The target is the Gag-pol polyprotein of Dreissena polymorpha, possibly a single domain of it.

Target sequence: MIREVTTNDQIKLSTRIPTLPSFDGKNFEEWKLEAVCMMRTGLYSDYAVSQAIRNSLKGDTRRILLTIKPSESAEEFIAKMTEKFGEMKSGERIV

Starting antibody Fv, numbered sequentially along each chain (H: heavy, L: light; target residues have no prefix): VH: QVQLLQSGAELVRPGASVTLSCKASGYTFTKSHMHWVKQTPVRGLDWIGAFVVRLEDSASNQKVKGRAILTADKSSSTAYMELRSLTSEDSAVYYCTRLGNELALDVWGTGTTVTVSS VL: DVLMTQTPLSLPVSLGGQASISCRSSQSLLTKLGDTYLEWYLQKPGQSPKLLIYKVSNRYSGVPDRFSGSGSGTDFTLKISRVETEDLGVYYCFQGYYPQRTFGGGTKLEIK

In silico complex, binder last:
Amino acid sequence: MIREVTTNDQIKLSTRIPTLPSFDGKNFEEWKLEAVCMMRTGLYSDYAVSQAIRNSLKGDTRRILLTIKPSESAEEFIAKMTEKFGEMKSGERIV
Amino acid sequence: QVQLLQSGAELVRPGASVTLSCKASGYTFTKSHMHWVKQTPVRGLDWIGAFVVRLEDSASNQKVKGRAILTADKSSSTAYMELRSLTSEDSAVYYCTRLGNELALDVWGTGTTVTVSS
Amino acid sequence: DVLMTQTPLSLPVSLGGQASISCRSSQSLLTKLGDTYLEWYLQKPGQSPKLLIYKVSNRYSGVPDRFSGSGSGTDFTLKISRVETEDLGVYYCFQGYYPQRTFGGGTKLEIK
């Protein structure tokens, strides 16, 4: 359910929970770009961005939710996504 | 070529409304966000607001709250800003500009001059 | 609102000289992802603004390497070496981190 809320203190923020493209474990860099871009608009509260991230995770990627604390910001959530799903380059050993 | 082509100059009376258009080409319109910026000689550049095209959602600067309505038409790749209840302080050049992959305003429209005169 | 203060307001330079423009934000622009969303724009006479620098120090595509940005937190600088006629205009800093995006007041680069 979408509820419209108008505030007078700063920018008029949307009350909607925005959507992100689904992330199923592939194309993480493209997913991250969309998430960061959405966050950077400043249109959505931290809560709304975090919910959008949660709603975008599909399949095994949802296991990251076990590591996300309620106090963590959308930025911290994206940082953890990057640690888990980000590409690694030369110099890393396979364990 | 990424381009933002804006509508022509507007001469309007105080209290009227005007709708400015911004036609995008050369990129996927729904994958970017459209911002609007006001320019006057005295104050320089002032951010007005942004429109998330894919989600059809917007926010605007508190100074223009309720007077600036941001929309878009996906089928024509055109963003719009309606300014209501115009005063002489709204006389300015208005730019549309997109939020690019660098997460910066990387392409700017041609600008539309609005003149509000009594 | 985050106030972006540019100095100087007007900067006369000789062709081939160096220019340095300061931008100070009233609040830190650091993010938890490590990026700082501080940008520089140039508006030449009669033209739309153009992106020069994003994330403090990254030159946008096609921007000559005589433009460089630096700084952190609240204090930022744009430097232009070997100033050319095409560099003349008004330079604006901009923060894109806080919801109320703000530009600096501008610095006019002009020939001495």

Every structure and effect described here is a computed prediction, not a measurement.

The first variant is L:Q100R/L:R101Q, in CDR-L3. L:Gln100 touches Ile11 and hydrogen-bonds to the Gln10 backbone, while L:Arg101 bonds to the backbones of Arg40 and Thr41. If you make this swap, predicted binding goes up, and it becomes the baseline. L:Arg100 lies against Gln10 and Ile11, and L:Gln101 keeps both backbone bonds while adding another to Arg40. A neutral amide may suit the positively charged Arg40 better than a second arginine does.

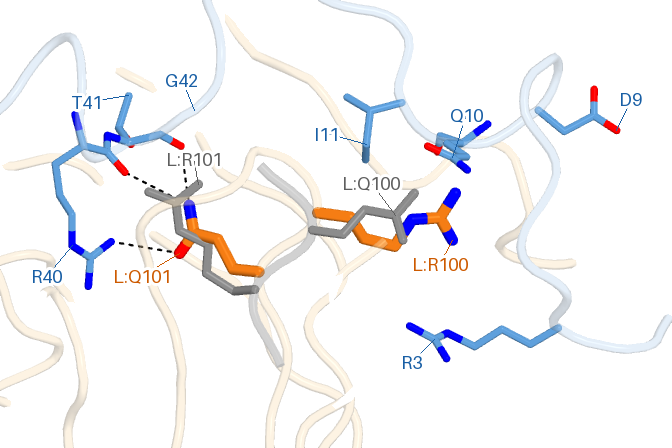
L:Q100R/L:R101Q near Gln10, Ile11, Arg40 and Thr41, with old side chains gray, new ones orange and target residues blue. These views use one predicted model apiece and draw its polar contacts as dashes; the text follows the consensus of the predictions, so the two can differ.

L:T31M/L:K32T/L:Y37Q alters CDR-L1, where L:Thr31 grazes Glu75, L:Lys32 forms a salt bridge with Glu76, and L:Tyr37 rests on Arg40. The prediction is strongly affinity-reducing. L:Met31 and L:Thr32 contact Glu75, but the salt bridge disappears and L:Gln37 hardly reaches Arg40. This acidic patch probably favors a positive partner.

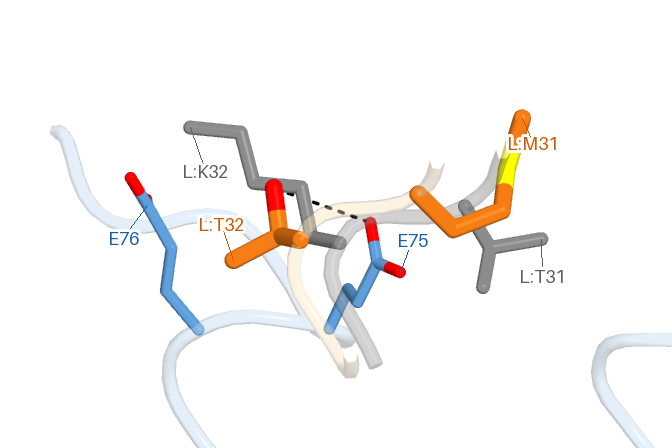
L:T31M/L:K32T beside Glu75 and Glu76.

H:L99V/L:L33F changes a CDR-H3 leucine touching Cys37, Arg40 and Thr41, and a CDR-L1 leucine touching Ile78 and Ala79. The modeled complex suggests tighter binding, so both mutations join the baseline. H:Val99 keeps only Cys37, whereas L:Phe33 spreads across Lys32, Val36, Glu75, Ile78, Ala79 and Thr82. Filling this largely nonpolar patch between helices plausibly outweighs a lost salt bridge from L:Glu39 to Arg40.

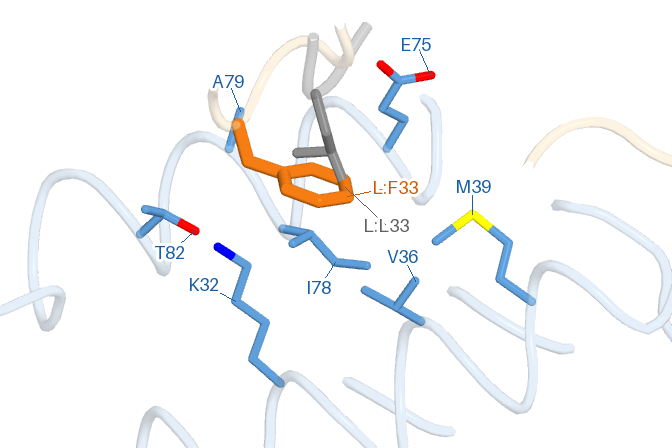
L:L33F among Lys32, Val36, Ile78, Ala79 and Thr82.

In L:Y37V/L:P99E, the original tyrosine contacts Val36 and the proline covers Arg40, Thr41 and Gly42. With these mutations, expected binding drops sharply. L:Val37 has no persistent contact, L:Glu99 touches only Gly42, and L:Phe33 loses Thr82. Valine may be too short, and the glutamate finds no charge partner.

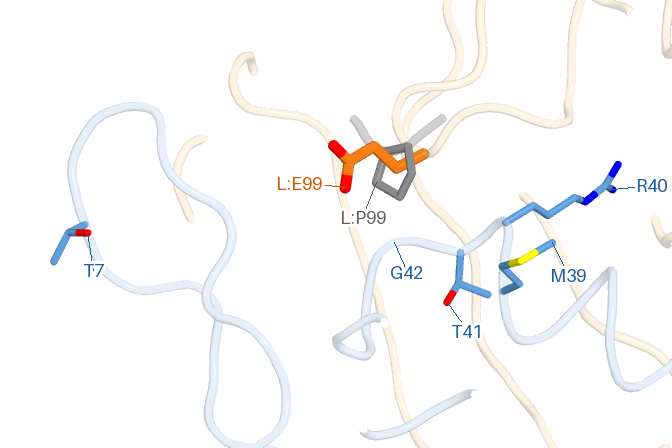
L:P99E near Arg40, Thr41 and Gly42.

H:L55N/L:F33L replaces a CDR-H2 leucine resting on Pro18 and the phenylalanine between the helices. This pair is predicted to be strongly affinity-reducing. The binder shifts, and H:Asn55 takes over hydrogen bonds to Thr19 from H:Arg54, which also loses its salt bridge to Glu34. L:Leu33 misses Lys32 and Thr82, so poorer filling may contribute.

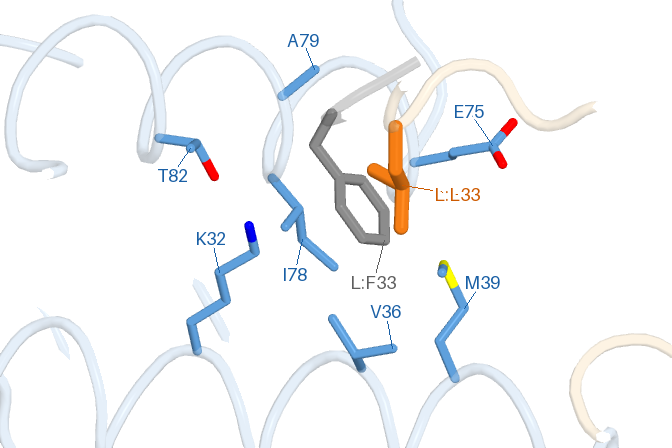
L:F33L facing Lys32, Val36, Ile78 and Thr82.

Next is H:L103W/L:Y97R. H:Leu103 touches Leu33, Val36 and Cys37, with a backbone bond to Arg40; L:Tyr97 contacts Val36 and Met39 and hydrogen-bonds to Glu75. The model suggests essentially unchanged binding, and the baseline stays. H:Trp103 trades Cys37 for Lys32 and keeps the backbone bond, while L:Arg97 forms a salt bridge with Glu75. Gains and losses may cancel.

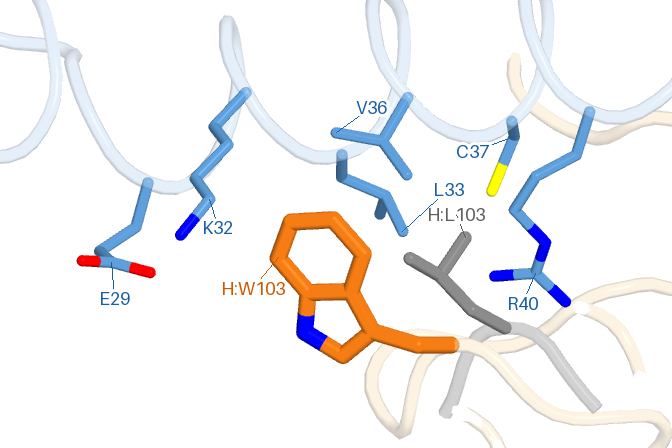
H:L103W beside Lys32, Leu33, Val36 and Arg40.

H:H33L/H:R54F/H:L103M changes that same leucine, a CDR-H1 histidine bonded to Glu34, and the arginine that engages Thr19 and Glu34. Make all three and computed binding falls steeply. H:Met103 reproduces leucine's contacts, but H:Leu33 cannot hydrogen-bond to Glu34 and H:Phe54 only brushes Thr19. Removing these polar interactions is the likelier cost.

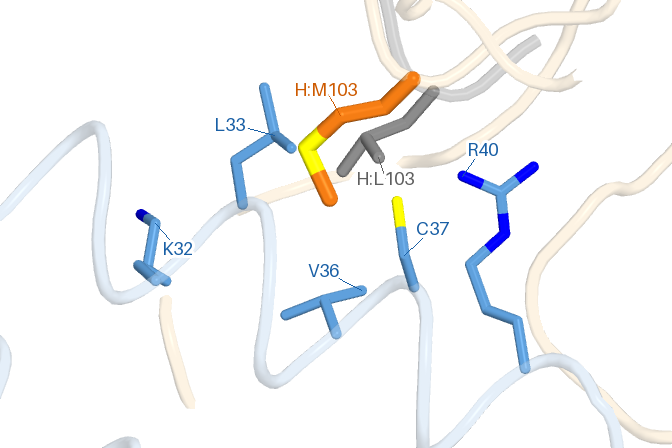
H:L103M against Leu33, Val36, Cys37 and Arg40.

H:L55T/H:E56Y/L:F33Y involves the leucine on Pro18, a glutamate skimming Arg16, and the phenylalanine between the helices. The forecast is a large loss of affinity. H:Thr55 bonds to Tyr44 but leaves Pro18 and Arg16, H:Tyr56 makes no lasting contact, and L:Tyr33 loses Thr82. The added hydroxyl may fit poorly, though the CDR-H2 changes could equally be responsible.

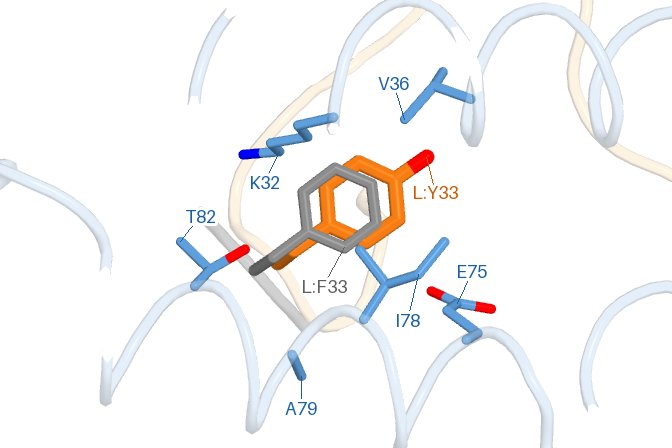
L:F33Y near Val36, Ile78, Ala79 and Thr82.

L:F33L/L:Y97I replaces two aromatic rings that both contact Val36 and Glu75. The modeled complex points to much looser binding. L:Leu33 retains only Glu75, Ile78 and Ala79, while L:Ile97 merely grazes Arg40. The smaller side chains probably leave this surface underfilled, and isoleucine cannot hydrogen-bond to Glu75.

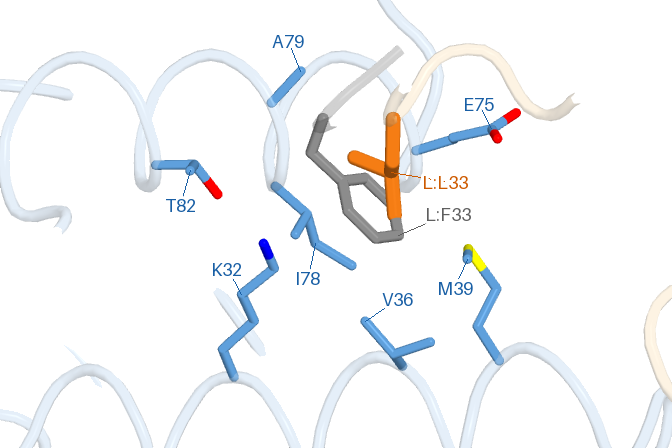
L:F33L with Val36, Glu75, Ile78 and Ala79.

H:L103P/L:D35N alters the residue whose backbone bonds to Arg40 and an aspartate paired with the target's Lys32. If you make this pair, predicted binding goes far down. The binder repositions, both interactions vanish, and L:Asn35 turns to Glu75. Proline's constrained backbone and the missing negative charge are both plausible causes.

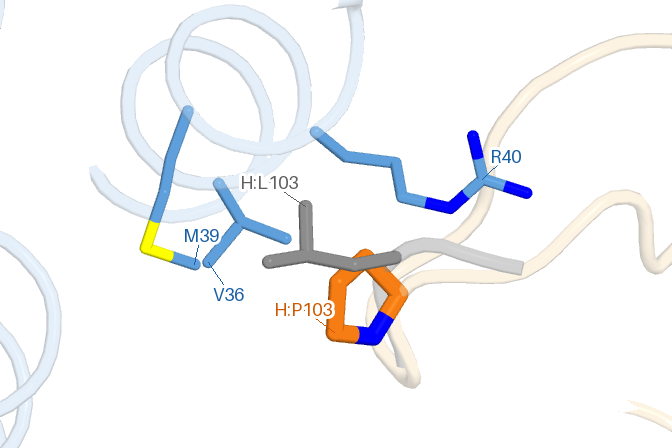
H:L103P near Val36, Met39 and Arg40, with the old binder overlaid on the new pose.

L:F33L/L:Y97K revisits the two rings on Val36 and Glu75. It is predicted to be affinity-reducing, though less so than the isoleucine version. L:Leu33 holds only Ile78 and Ala79, and L:Lys97 has no stable contact, so positive charge here does not guarantee pairing with Glu75. The contacts do not explain why lysine fares better than isoleucine.

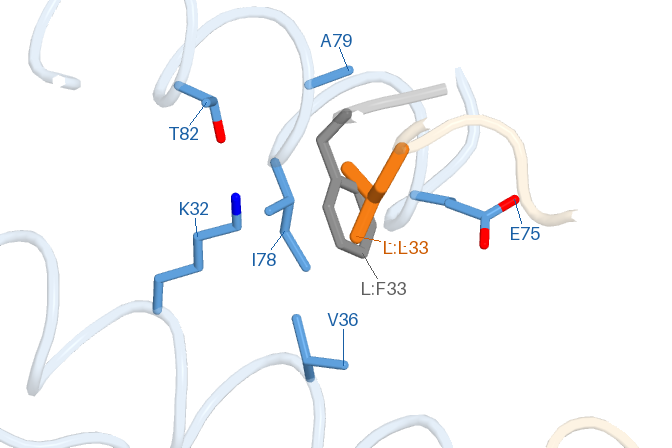
L:F33L beside Val36, Ile78, Ala79 and Thr82.

H:R54N/L:F33L changes the arginine on Thr19 and Glu34 along with the phenylalanine reaching from Lys32 to Thr82. The model indicates much weaker binding. H:Asn54 appears too short to reach its partners, and L:Leu33 again misses Lys32 and Thr82. Every return to leucine has fared worse, though always alongside another mutation.

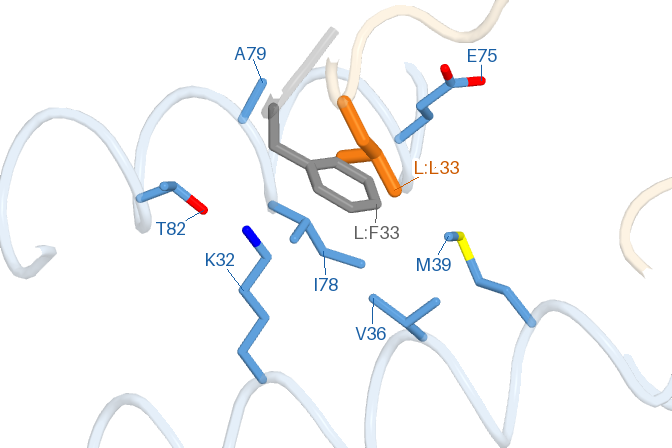
L:F33L among Lys32, Val36, Ala79 and Thr82.

In H:D57F/H:N101H/L:P99Y, the original aspartate hydrogen-bonds to Ser14 and Tyr44, the asparagine brushes Leu33, and the proline covers Arg40 through Gly42. With these changes, expected binding goes down. The pose moves, H:His101 makes no consistent contact, and L:Tyr99 loses Arg40. H:Phe57 lies against Arg16, Leu43 and Tyr44, but that packing probably cannot replace the hydrogen bonds.

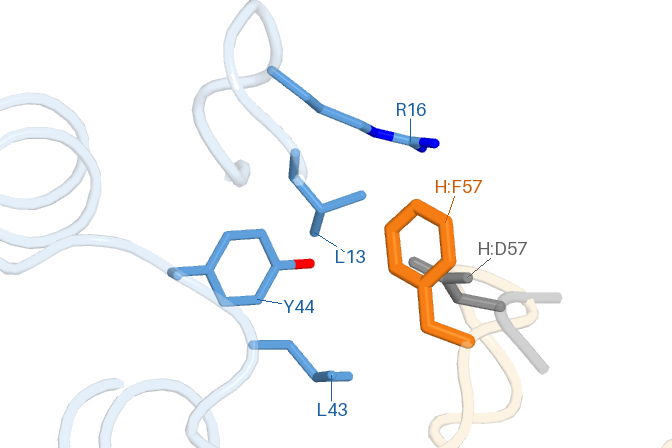
H:D57F near Arg16, Leu43 and Tyr44, with the old binder superimposed on the new pose.

H:A104P/L:E39M changes an alanine with no regular contact and a glutamate just reaching Arg40. The computed effect is strongly affinity-reducing. H:Pro104 touches Arg40, L:Met39 is out of contact, and H:Leu103 lifts off Leu33, Val36 and Cys37. Proline may distort CDR-H3, while methionine removes a countercharge near Arg40.

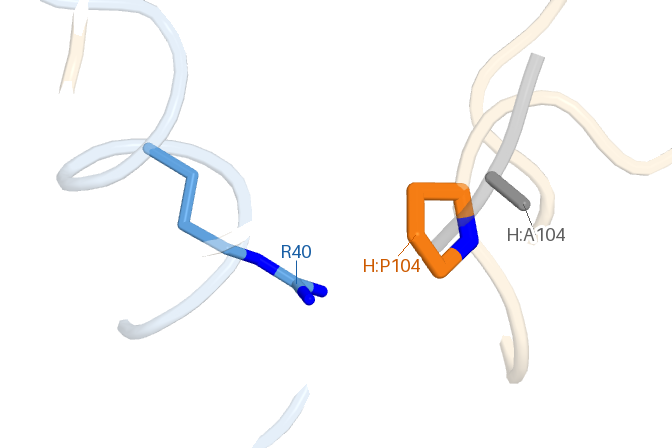
H:A104P next to Arg40.

H:L103A/L:Y98R/L:P99G replaces the leucine on Leu33, Val36 and Cys37, a tyrosine without lasting contacts, and the proline on Arg40 through Gly42. The modeled complex suggests tighter binding, making this the baseline. The pose shifts, H:Ala103 keeps only its backbone bond to Arg40, and L:Gly99 leaves the surface. L:Arg98 forms a salt bridge with Glu75, and L:Glu39 regains one with Arg40, although H:Arg54 loses Glu34. Smaller side chains may let these new charge pairs form, so leucine's packing seems dispensable.

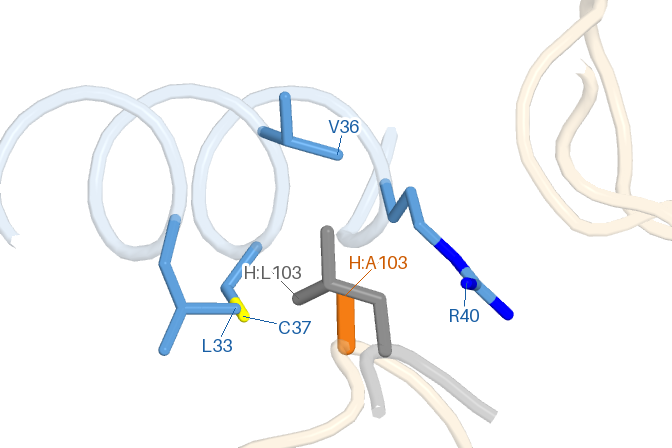
H:L103A facing Leu33, Val36, Cys37 and Arg40.

H:L55N/L:G96A changes the leucine on Pro18 and a glycine whose backbone bonds to Arg40. If you make this pair, predicted binding declines. L:Ala96 keeps that bond and adds packing, while H:Asn55 exchanges Pro18 for a hydrogen bond to Tyr44. H:Arg54 loses a bond to Thr19 and H:Asp57 its bond to Ser14, suggesting that a polar residue at H:55 unsettles its neighbors.

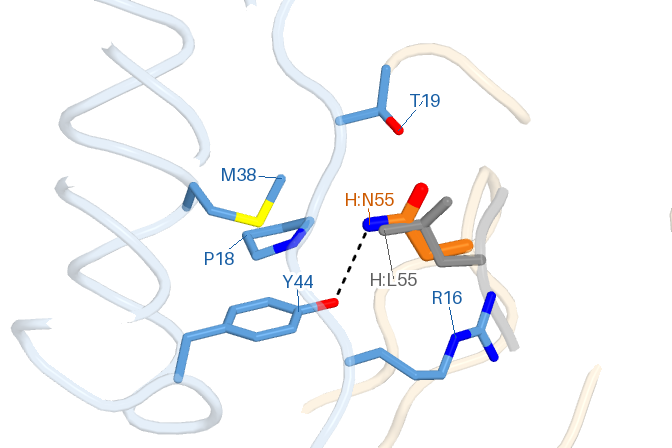
H:L55N among Arg16, Pro18, Thr19 and Tyr44.

The best design carries H:L99V/H:L103A/L:L33F/L:Y98R/L:P99G/L:Q100R/L:R101Q and is predicted to bind far better than the start, with a confidently modeled interface.

Final sequence: VH: QVQLLQSGAELVRPGASVTLSCKASGYTFTKSHMHWVKQTPVRGLDWIGAFVVRLEDSASNQKVKGRAILTADKSSSTAYMELRSLTSEDSAVYYCTRVGNEAALDVWGTGTTVTVSS VL: DVLMTQTPLSLPVSLGGQASISCRSSQSLLTKFGDTYLEWYLQKPGQSPKLLIYKVSNRYSGVPDRFSGSGSGTDFTLKISRVETEDLGVYYCFQGYRGRQTFGGGTKLEIK

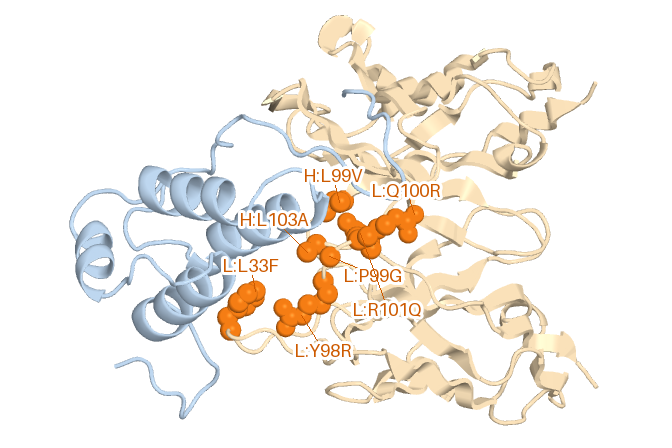
The final complex, with the target pale blue, the binder pale orange and mutated side chains as orange spheres.

No mutation was tried alone, so the lessons are inferences. The predictions favor phenylalanine at L:33, filling the patch around Val36, Ile78, Ala79 and Thr82. Around it they favor complementary charges: L:Lys32 for Glu76, L:Arg98 for Glu75, and L:Asp35 for the target's Lys32, with L:Tyr37 and L:Tyr97 adding packing. Arg40 is best met by L:Glu39, a neutral L:Gln101, and backbone hydrogen bonds from L:Gly96 and H:103, where a small side chain suffices. On the heavy chain, they favor H:His33 over Cys37, a long hydrogen-bond donor at H:54 for Thr19, a nonpolar H:Leu55 on Pro18, and H:Asp57 for Ser14, Arg16 and Tyr44. They argue against leucine or tyrosine at L:33, polar residues at H:55, proline at H:103 or H:104, and trading established hydrogen bonds or salt bridges for nonpolar bulk.